Tuning a helical minibinder against molybdopterin-guanine dinucleotide biosynthesis adapter protein

A leucine on a short helix, greasy in a neighbourhood of acidic side chains and glycines, is the most distinctive residue at this site on molybdopterin-guanine dinucleotide biosynthesis adapter protein. A 67-residue minibinder met it with its second and third helices. All structures and effects described here came from computation, and none was measured in the lab.

Target sequence: MSSDDPKRGTLTVLQVVGPSDTGKTTLLERLVEQFGERTDGRIATVKAIHHDVEPDTPGEDTHRHRTAGADTAIGITPSLSFRITPGGKGDDDVAALESVLADLERDGYDVALVEGFTAAGLPAVVLGTAGLHEAERERDGRVIAAGETADDVDLEAVLAYLTPR

Starting binder: SRFEELMRRARRAGLAEDMLRAIRSLYDNFSARLAREPSEEIVRRFEEFLEVAYRIMEREIRRAERQ

Structure prediction before any mutation:
């Protein structure tokens, strides 16, 4: 395996923090679109989901595999693949996030956009007063941009942070 | 104004520039919104913002004064 893999293993992480009605998802959508228009880099999104969601269709073969006890079920369609592994973030959101980010970096992703996981204290876009309060956690976390809602954020400043130097 | 004075003092006290820009951005967003679409709800949210922003700035100012 060559050590000169073009992706060198450096992942830029950006967190978006704020209340649910400030447009966090809208901002992530815009960033993904604009990033793809500007670079050939790989971008991933990660979201904290606070209630259980069934991402597969009950009754489908892959759902039955997992329900029968498979440790991971993988579906591959003509256009996409998915992987579902039981076991979530449990009581330690930050540890689960760190594990996912490590995997993304290993897999050669350039950017990860993170919605939620406020306690992680990563470089962030701050939405609203609640987002500002969370970002206050000392000088450990960096604030990349801020606005009352997604529409108020300096998108160019965020994109400059996300693109390679 | 009190906001502008505290911004200057917080910068001198060493509050990070990105935090100062974040506070400024939110302040400007609220000010523009109040000029365009004033309401009691927006006033209340602005007051909440100011409470948080002033606490952040005053804390950093007090830290610097103790040194």
């Amino acid at each position: 395996m060559s050590s000169d893999d073009p992706k060198r293993g450096t992942l830029t992480v950006l967190q978006v923090v704020g209340p649910s009605d400030t447009g966090k998802t809208t901002l992530l959508e815009r960033l993904v679109e604009q990033f793809g228009e500007r670079t050939d880099g790989r971008i991933a999104t990660v979201k904290a989901i606070h209630h259980d969601v069934e991402p597969d269709t009950p009754g489908e073969d892959t759902h039955r595999h997992r329900t029968a006890g498979a440790d991971t079920a993988i579906g591959i369609t003509p256009s996409l693949s998915f992987r579902i592994t039981p076991g979530g973030k449990g009581d330690d959101d930050v540890a689960a996030l760190e594990s996912v980010l490590a995997d993304l970096e290993r897999d050669g992703y350039d950017v990860a956009l993170v919605e939620g996981f406020t306690a992680a204290g990563l470089p962030a876009v701050v939405l609203g007063t609640a987002g500002l309060h969370e970002a206050e956690r000392e000088r450990d976390g960096r604030v990349i941009a801020a606005g009352e809602t997604a529409d108020d954020v300096d998108l160019e400043a965020v994109l400059a942070y996300l693109t390679p130097r | 104004s009190r906001f502008e004075e505290l911004m200057r003092r917080a910068r001198r006290a060493g509050l990070a520039e990105d935090m100062l820009r974040a506070i400024r951005s939110l302040y400007d967003n609220f000010s523009a919104r109040l000029a365009r679409e004033p309401s009691e709800e927006i006033v209340r949210r602005f007051e909440e913002f100011l409470e948080v922003a002033y606490r952040i700035m005053e804390r950093e100012i007090r830290r610097a004064e103790r040194q």

That leucine is the target's L132. Each trial mutated the incumbent, meaning the best binder so far.

Trial 1 made I23L in helix 2, where the isoleucine rested against target L132. The swap was expected to hurt. Leucine still reached L132, but binder M19 lost target A135 and binder S25 lost target A146, so the different branching may have shifted the helix.

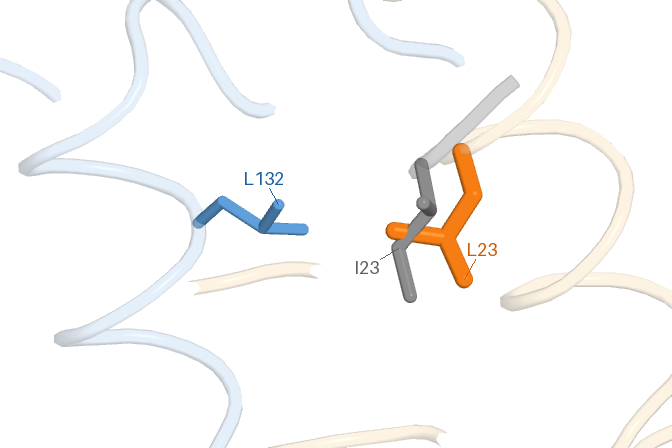
I23L beside target L132, with the old side chain gray, the new one orange and the target blue. Dashes in these pictures mark polar contacts in a single prediction; the text counts only contacts that most of the models share.

Trial 2 combined A22V and L26F in helix 2. The alanine only grazed target L132, V143 and A146, while the leucine lay against G128, L132, G147 and E148. Together they were expected to hurt. Both new side chains pressed on target A146, and the valine on V143, but binder M19, I23 and S25 lost contacts. The added bulk probably propped the helix away.

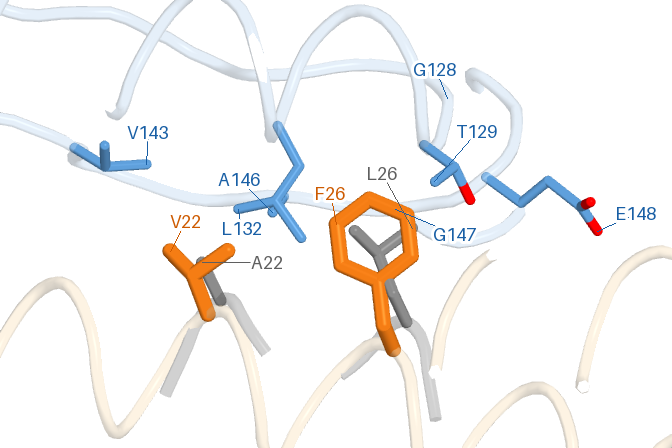
A22V and L26F among target L132, V143, A146 and E148.

Trial 3 tried R33K, at a helix 2 arginine with no lasting target contact. This was expected to help, and it was carried forward. The lysine formed salt bridges with target E148 and D152. Since the charge was unchanged, the shorter side chain likely just fitted better between those carboxylates.

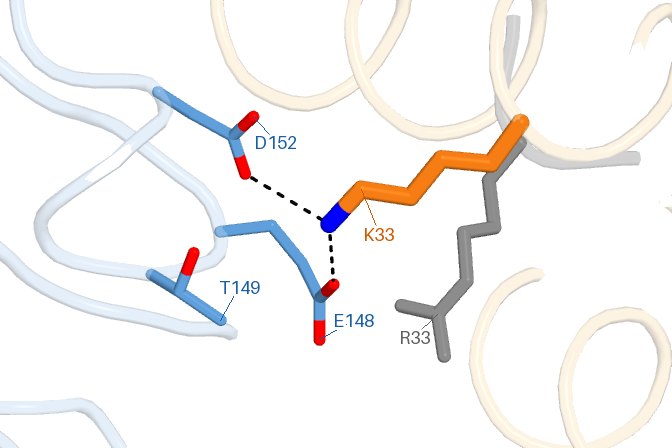
R33K with target E148, T149 and D152.

Trial 4 paired L26I with V52F. The leucine then touched target G128, L132 and G147, and the helix 3 valine touched T129 and H133. The pair was expected to help and joined the incumbent. I26 lay along target G128, A146, G147 and E148, while F52 added L132 to the valine's contacts. The ring plausibly covered the target helix more fully, though neither mutation was tested alone.

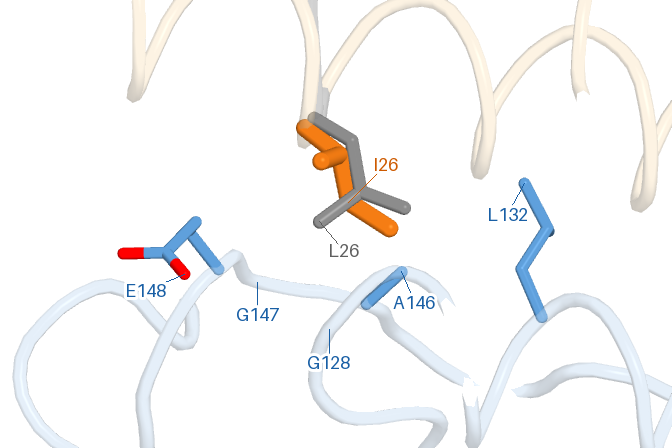
L26I against target G128, L132, A146, G147 and E148.

Trial 5 introduced D18L and E48S. The helix 2 aspartate sat against target V143 and hydrogen-bonded to its backbone, whereas the helix 3 glutamate hardly reached T129. These changes were expected to hurt badly. L18 touched target G141, R142 and V143, and S48 stayed marginal. The likelier culprit was the lost hydrogen bond, which a leucine side chain cannot supply.

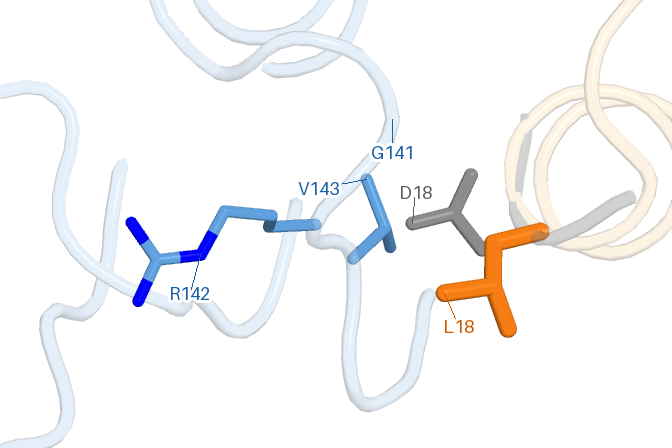
D18L beside target G141, R142 and V143.

Trial 6, E41D, shortened a helix 3 glutamate that had no regular partner on the target. No real difference was expected, and the incumbent stayed. The aspartate found no partner either, and it carried the same charge.

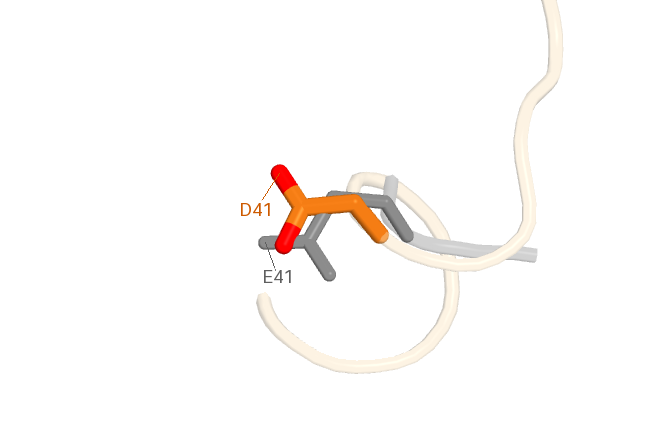
E41D, with no target residue near enough to draw.

Trial 7 made A22I, at the alanine that skimmed target L132, V143 and A146. It was expected to hurt severely. The binder could no longer be placed reliably on the target, which suggests that alanine's light contacts reflected a tight space with no room for a large side chain.

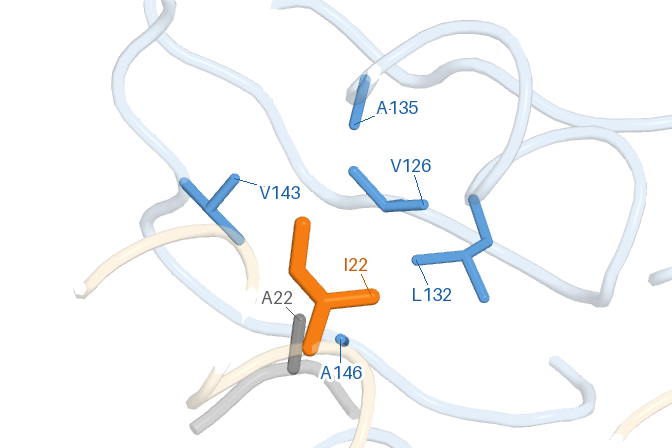
A22I among target V126, L132, A135, V143 and A146.

Trial 8 was I56A, trimming a helix 3 isoleucine that leaned on target E136. The expected effect was about neutral, so isoleucine remained. Alanine scarcely reached E136, implying that the old contact had contributed little.

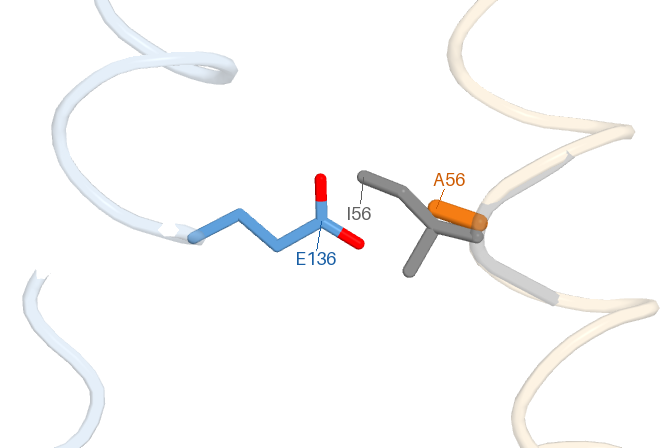
I56A next to target E136.

Trial 9 tested M19L in helix 2, where methionine touched target L132 and E136. It was expected neither to help nor to hurt, and was not kept. Leucine held only the E136 contact, so reaching L132 from here seemed dispensable.

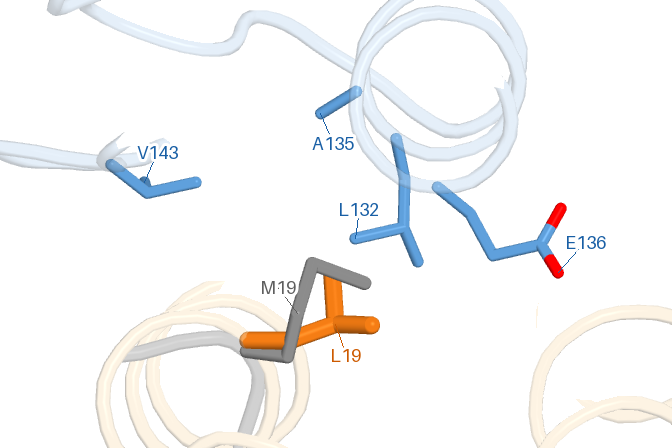
M19L with target L132, A135, E136 and V143.

Trial 10 brought R55G and I56F into helix 3. By then the arginine merely brushed target H133, and the isoleucine still lay on E136. The combination was expected to help and became the incumbent. G55 made no lasting contact, F56 rested on target E136, and binder M19 regained A135, although binder R63 came near the similarly charged target R139. These contacts did not clearly explain the gain or show which mutation supplied it.

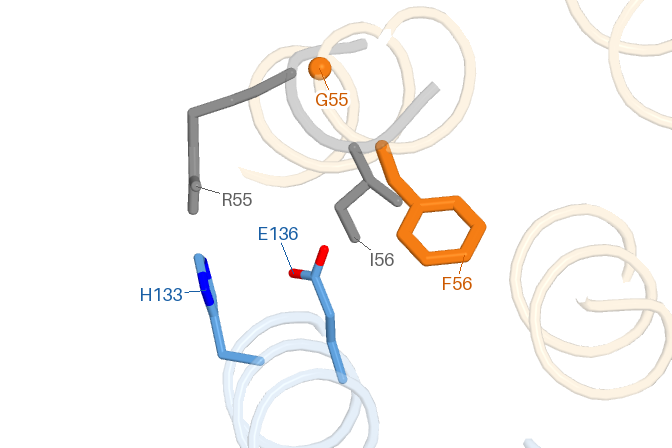
R55G and I56F beside target H133 and E136.

Trial 11 made N29H in helix 2. The asparagine touched target E148 and D152 and hydrogen-bonded to the E148 backbone. Histidine was expected to hurt. It bonded to D152 instead, and binder S25 gained a bond to the target's A146 backbone, but binder I26 slipped off G128 and E148. The new bonds apparently did not repay the lost anchor and packing.

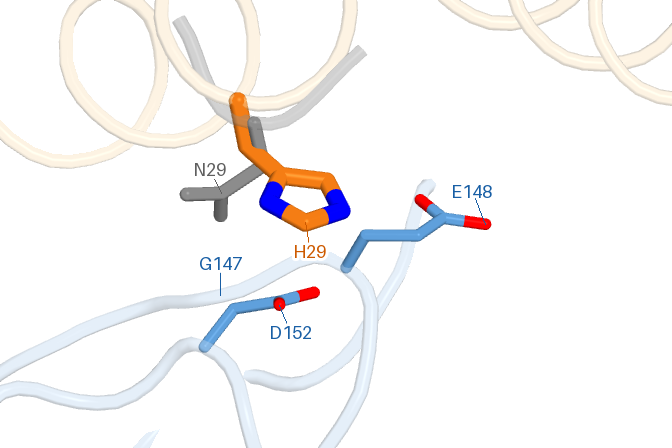
N29H with target G147, E148 and D152.

Trial 12 combined F49W and F52D in helix 3. F49 touched target L132, and F52 spread over T129, L132, H133 and E136. The pair was expected to hurt a great deal. Both replacements touched only T129, binder I26 lost L132, and the salt bridge from binder R59 to target E136 disappeared. Uncovering the leucine and adding a carboxylate near an acidic surface probably both cost something, but the tryptophan's share could not be separated.

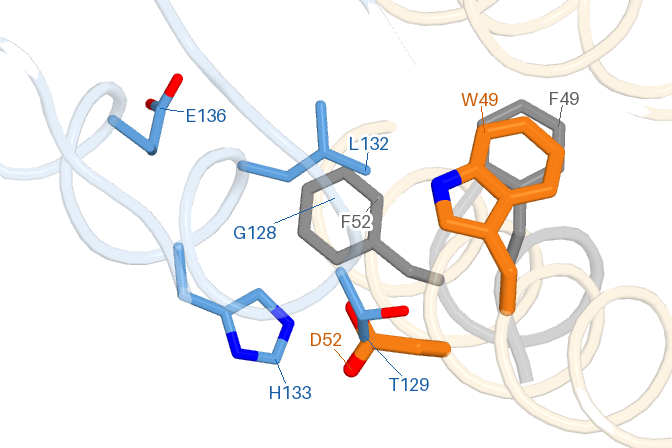
F49W and F52D near target T129, L132, H133 and E136.

Trial 13 tried I26N with N29R. The isoleucine contacted target G128, L132, A146, G147 and E148, and the asparagine held its bond to the E148 backbone. This was expected to hurt heavily, and no dependable bound arrangement emerged. Presumably a polar amide suited the packed position poorly, while arginine was too long to reproduce the backbone bond.

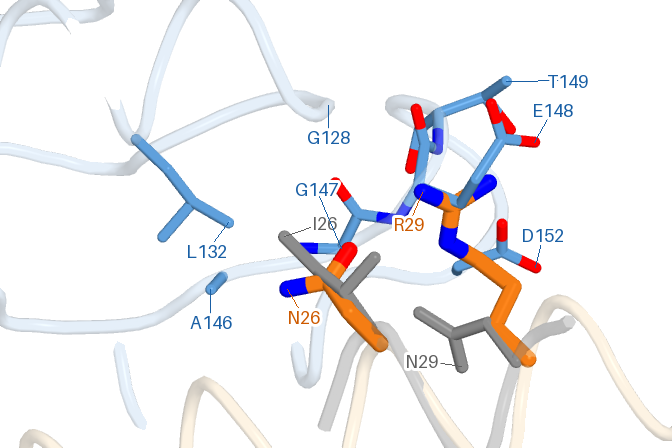
I26N and N29R overlaid on the incumbent's pose, near target L132, G147, E148 and D152.

Trial 14 made A22K and I26M, changing the alanine lying lightly by target V143 and the isoleucine spanning L132 and the A146 to E148 stretch. The mutations were expected to hurt sharply. The binder's placement was too uncertain to read contacts from. Lysine crowding position 22 would fit the earlier results there, though methionine may have contributed.

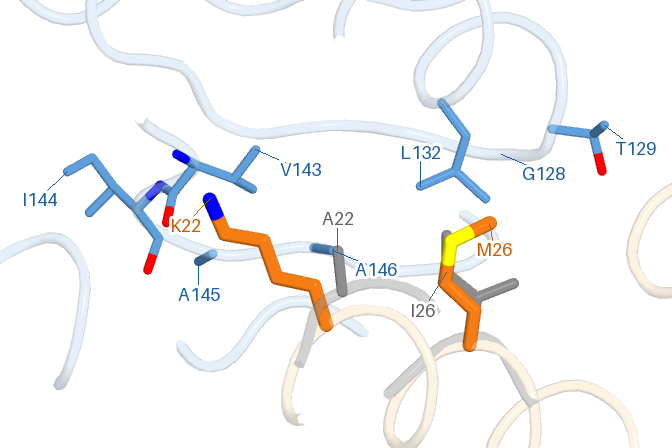
A22K and I26M overlaid on the incumbent's pose, near target G128, L132, V143 and A146.

Trial 15 introduced F52N and F56N, replacing the ring over target T129, L132, H133 and E136 and its neighbour on E136. Losing both was expected to hurt greatly, and left no trustworthy model of the complex. Because position 56 had tolerated alanine, the loss of nonpolar cover at 52 was the stronger suspect.

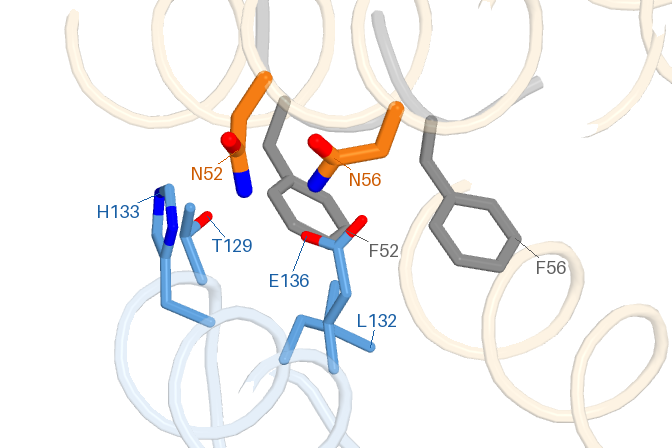
F52N and F56N overlaid on the incumbent's pose, with target T129, L132, H133 and E136.

Trial 16, F30G, removed a helix 2 ring that lay against target E148. That was expected to hurt. Glycine kept no contact of its own, and binder I26 lost target G128 and E148. The ring may have steadied the nearby packing, and glycine also tends to loosen helices.

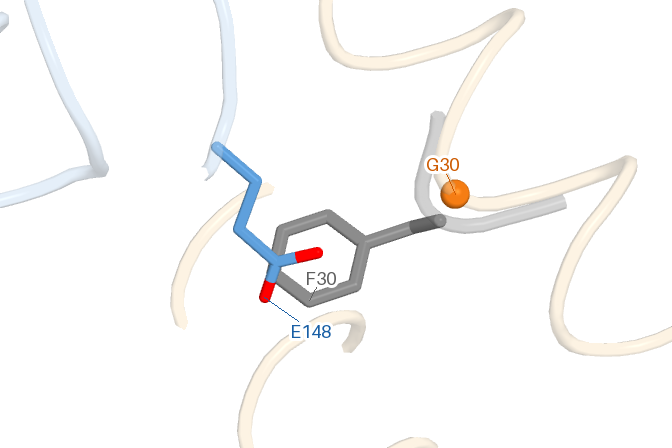
F30G beside target E148.

Trial 17 made F52M, at the phenylalanine covering target T129, L132, H133 and E136. Methionine was expected to hurt. It reached the same residues, although binder M19 lost L132. A flexible chain probably covered this surface less well than a broad, rigid ring.

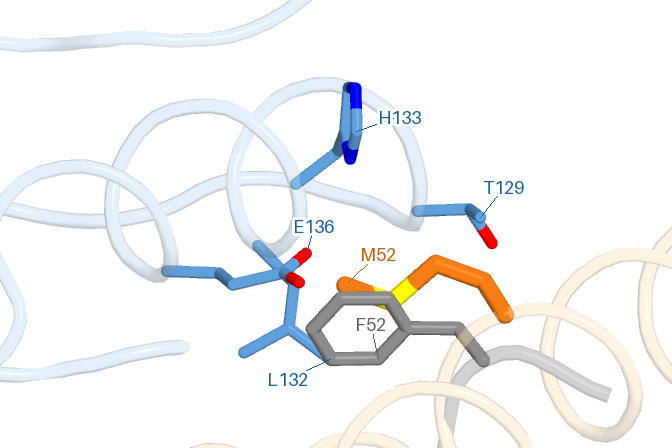
F52M against target T129, L132, H133 and E136.

The best design overall was the incumbent from trial 10, carrying L26I, R33K, V52F, R55G and I56F. Together these mutations were expected to help greatly relative to the start, and the interface was predicted with confidence.

Final binder: SRFEELMRRARRAGLAEDMLRAIRSIYDNFSAKLAREPSEEIVRRFEEFLEFAYGFMEREIRRAERQ

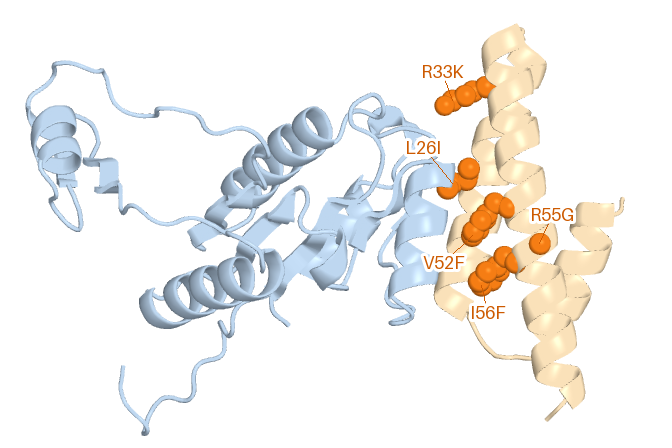
The whole final complex, with the target pale blue, the binder pale orange and the side chains that differ from the start as orange spheres.

For this target, the predictions favor nonpolar cover around L132, supplied by binder I23, I26, F49 and F52, with isoleucine preferred to leucine at 23 and phenylalanine to methionine at 52. Beside that patch they favor short polar side chains that bond to the target backbone, D18 to V143 and N29 to E148, along with the F30 ring against E148. Positive charges suit the acidic rim, where binder K33 paired with E148 and D152, R45 with E148, and R59 with E136.

Binder positions 19, 41 and 56 each tolerated a substitution. The predictions argue against enlarging A22, putting polar residues at 26 or 52, or giving up the backbone hydrogen bonds at 18 and 29, even when the replacement makes new contacts.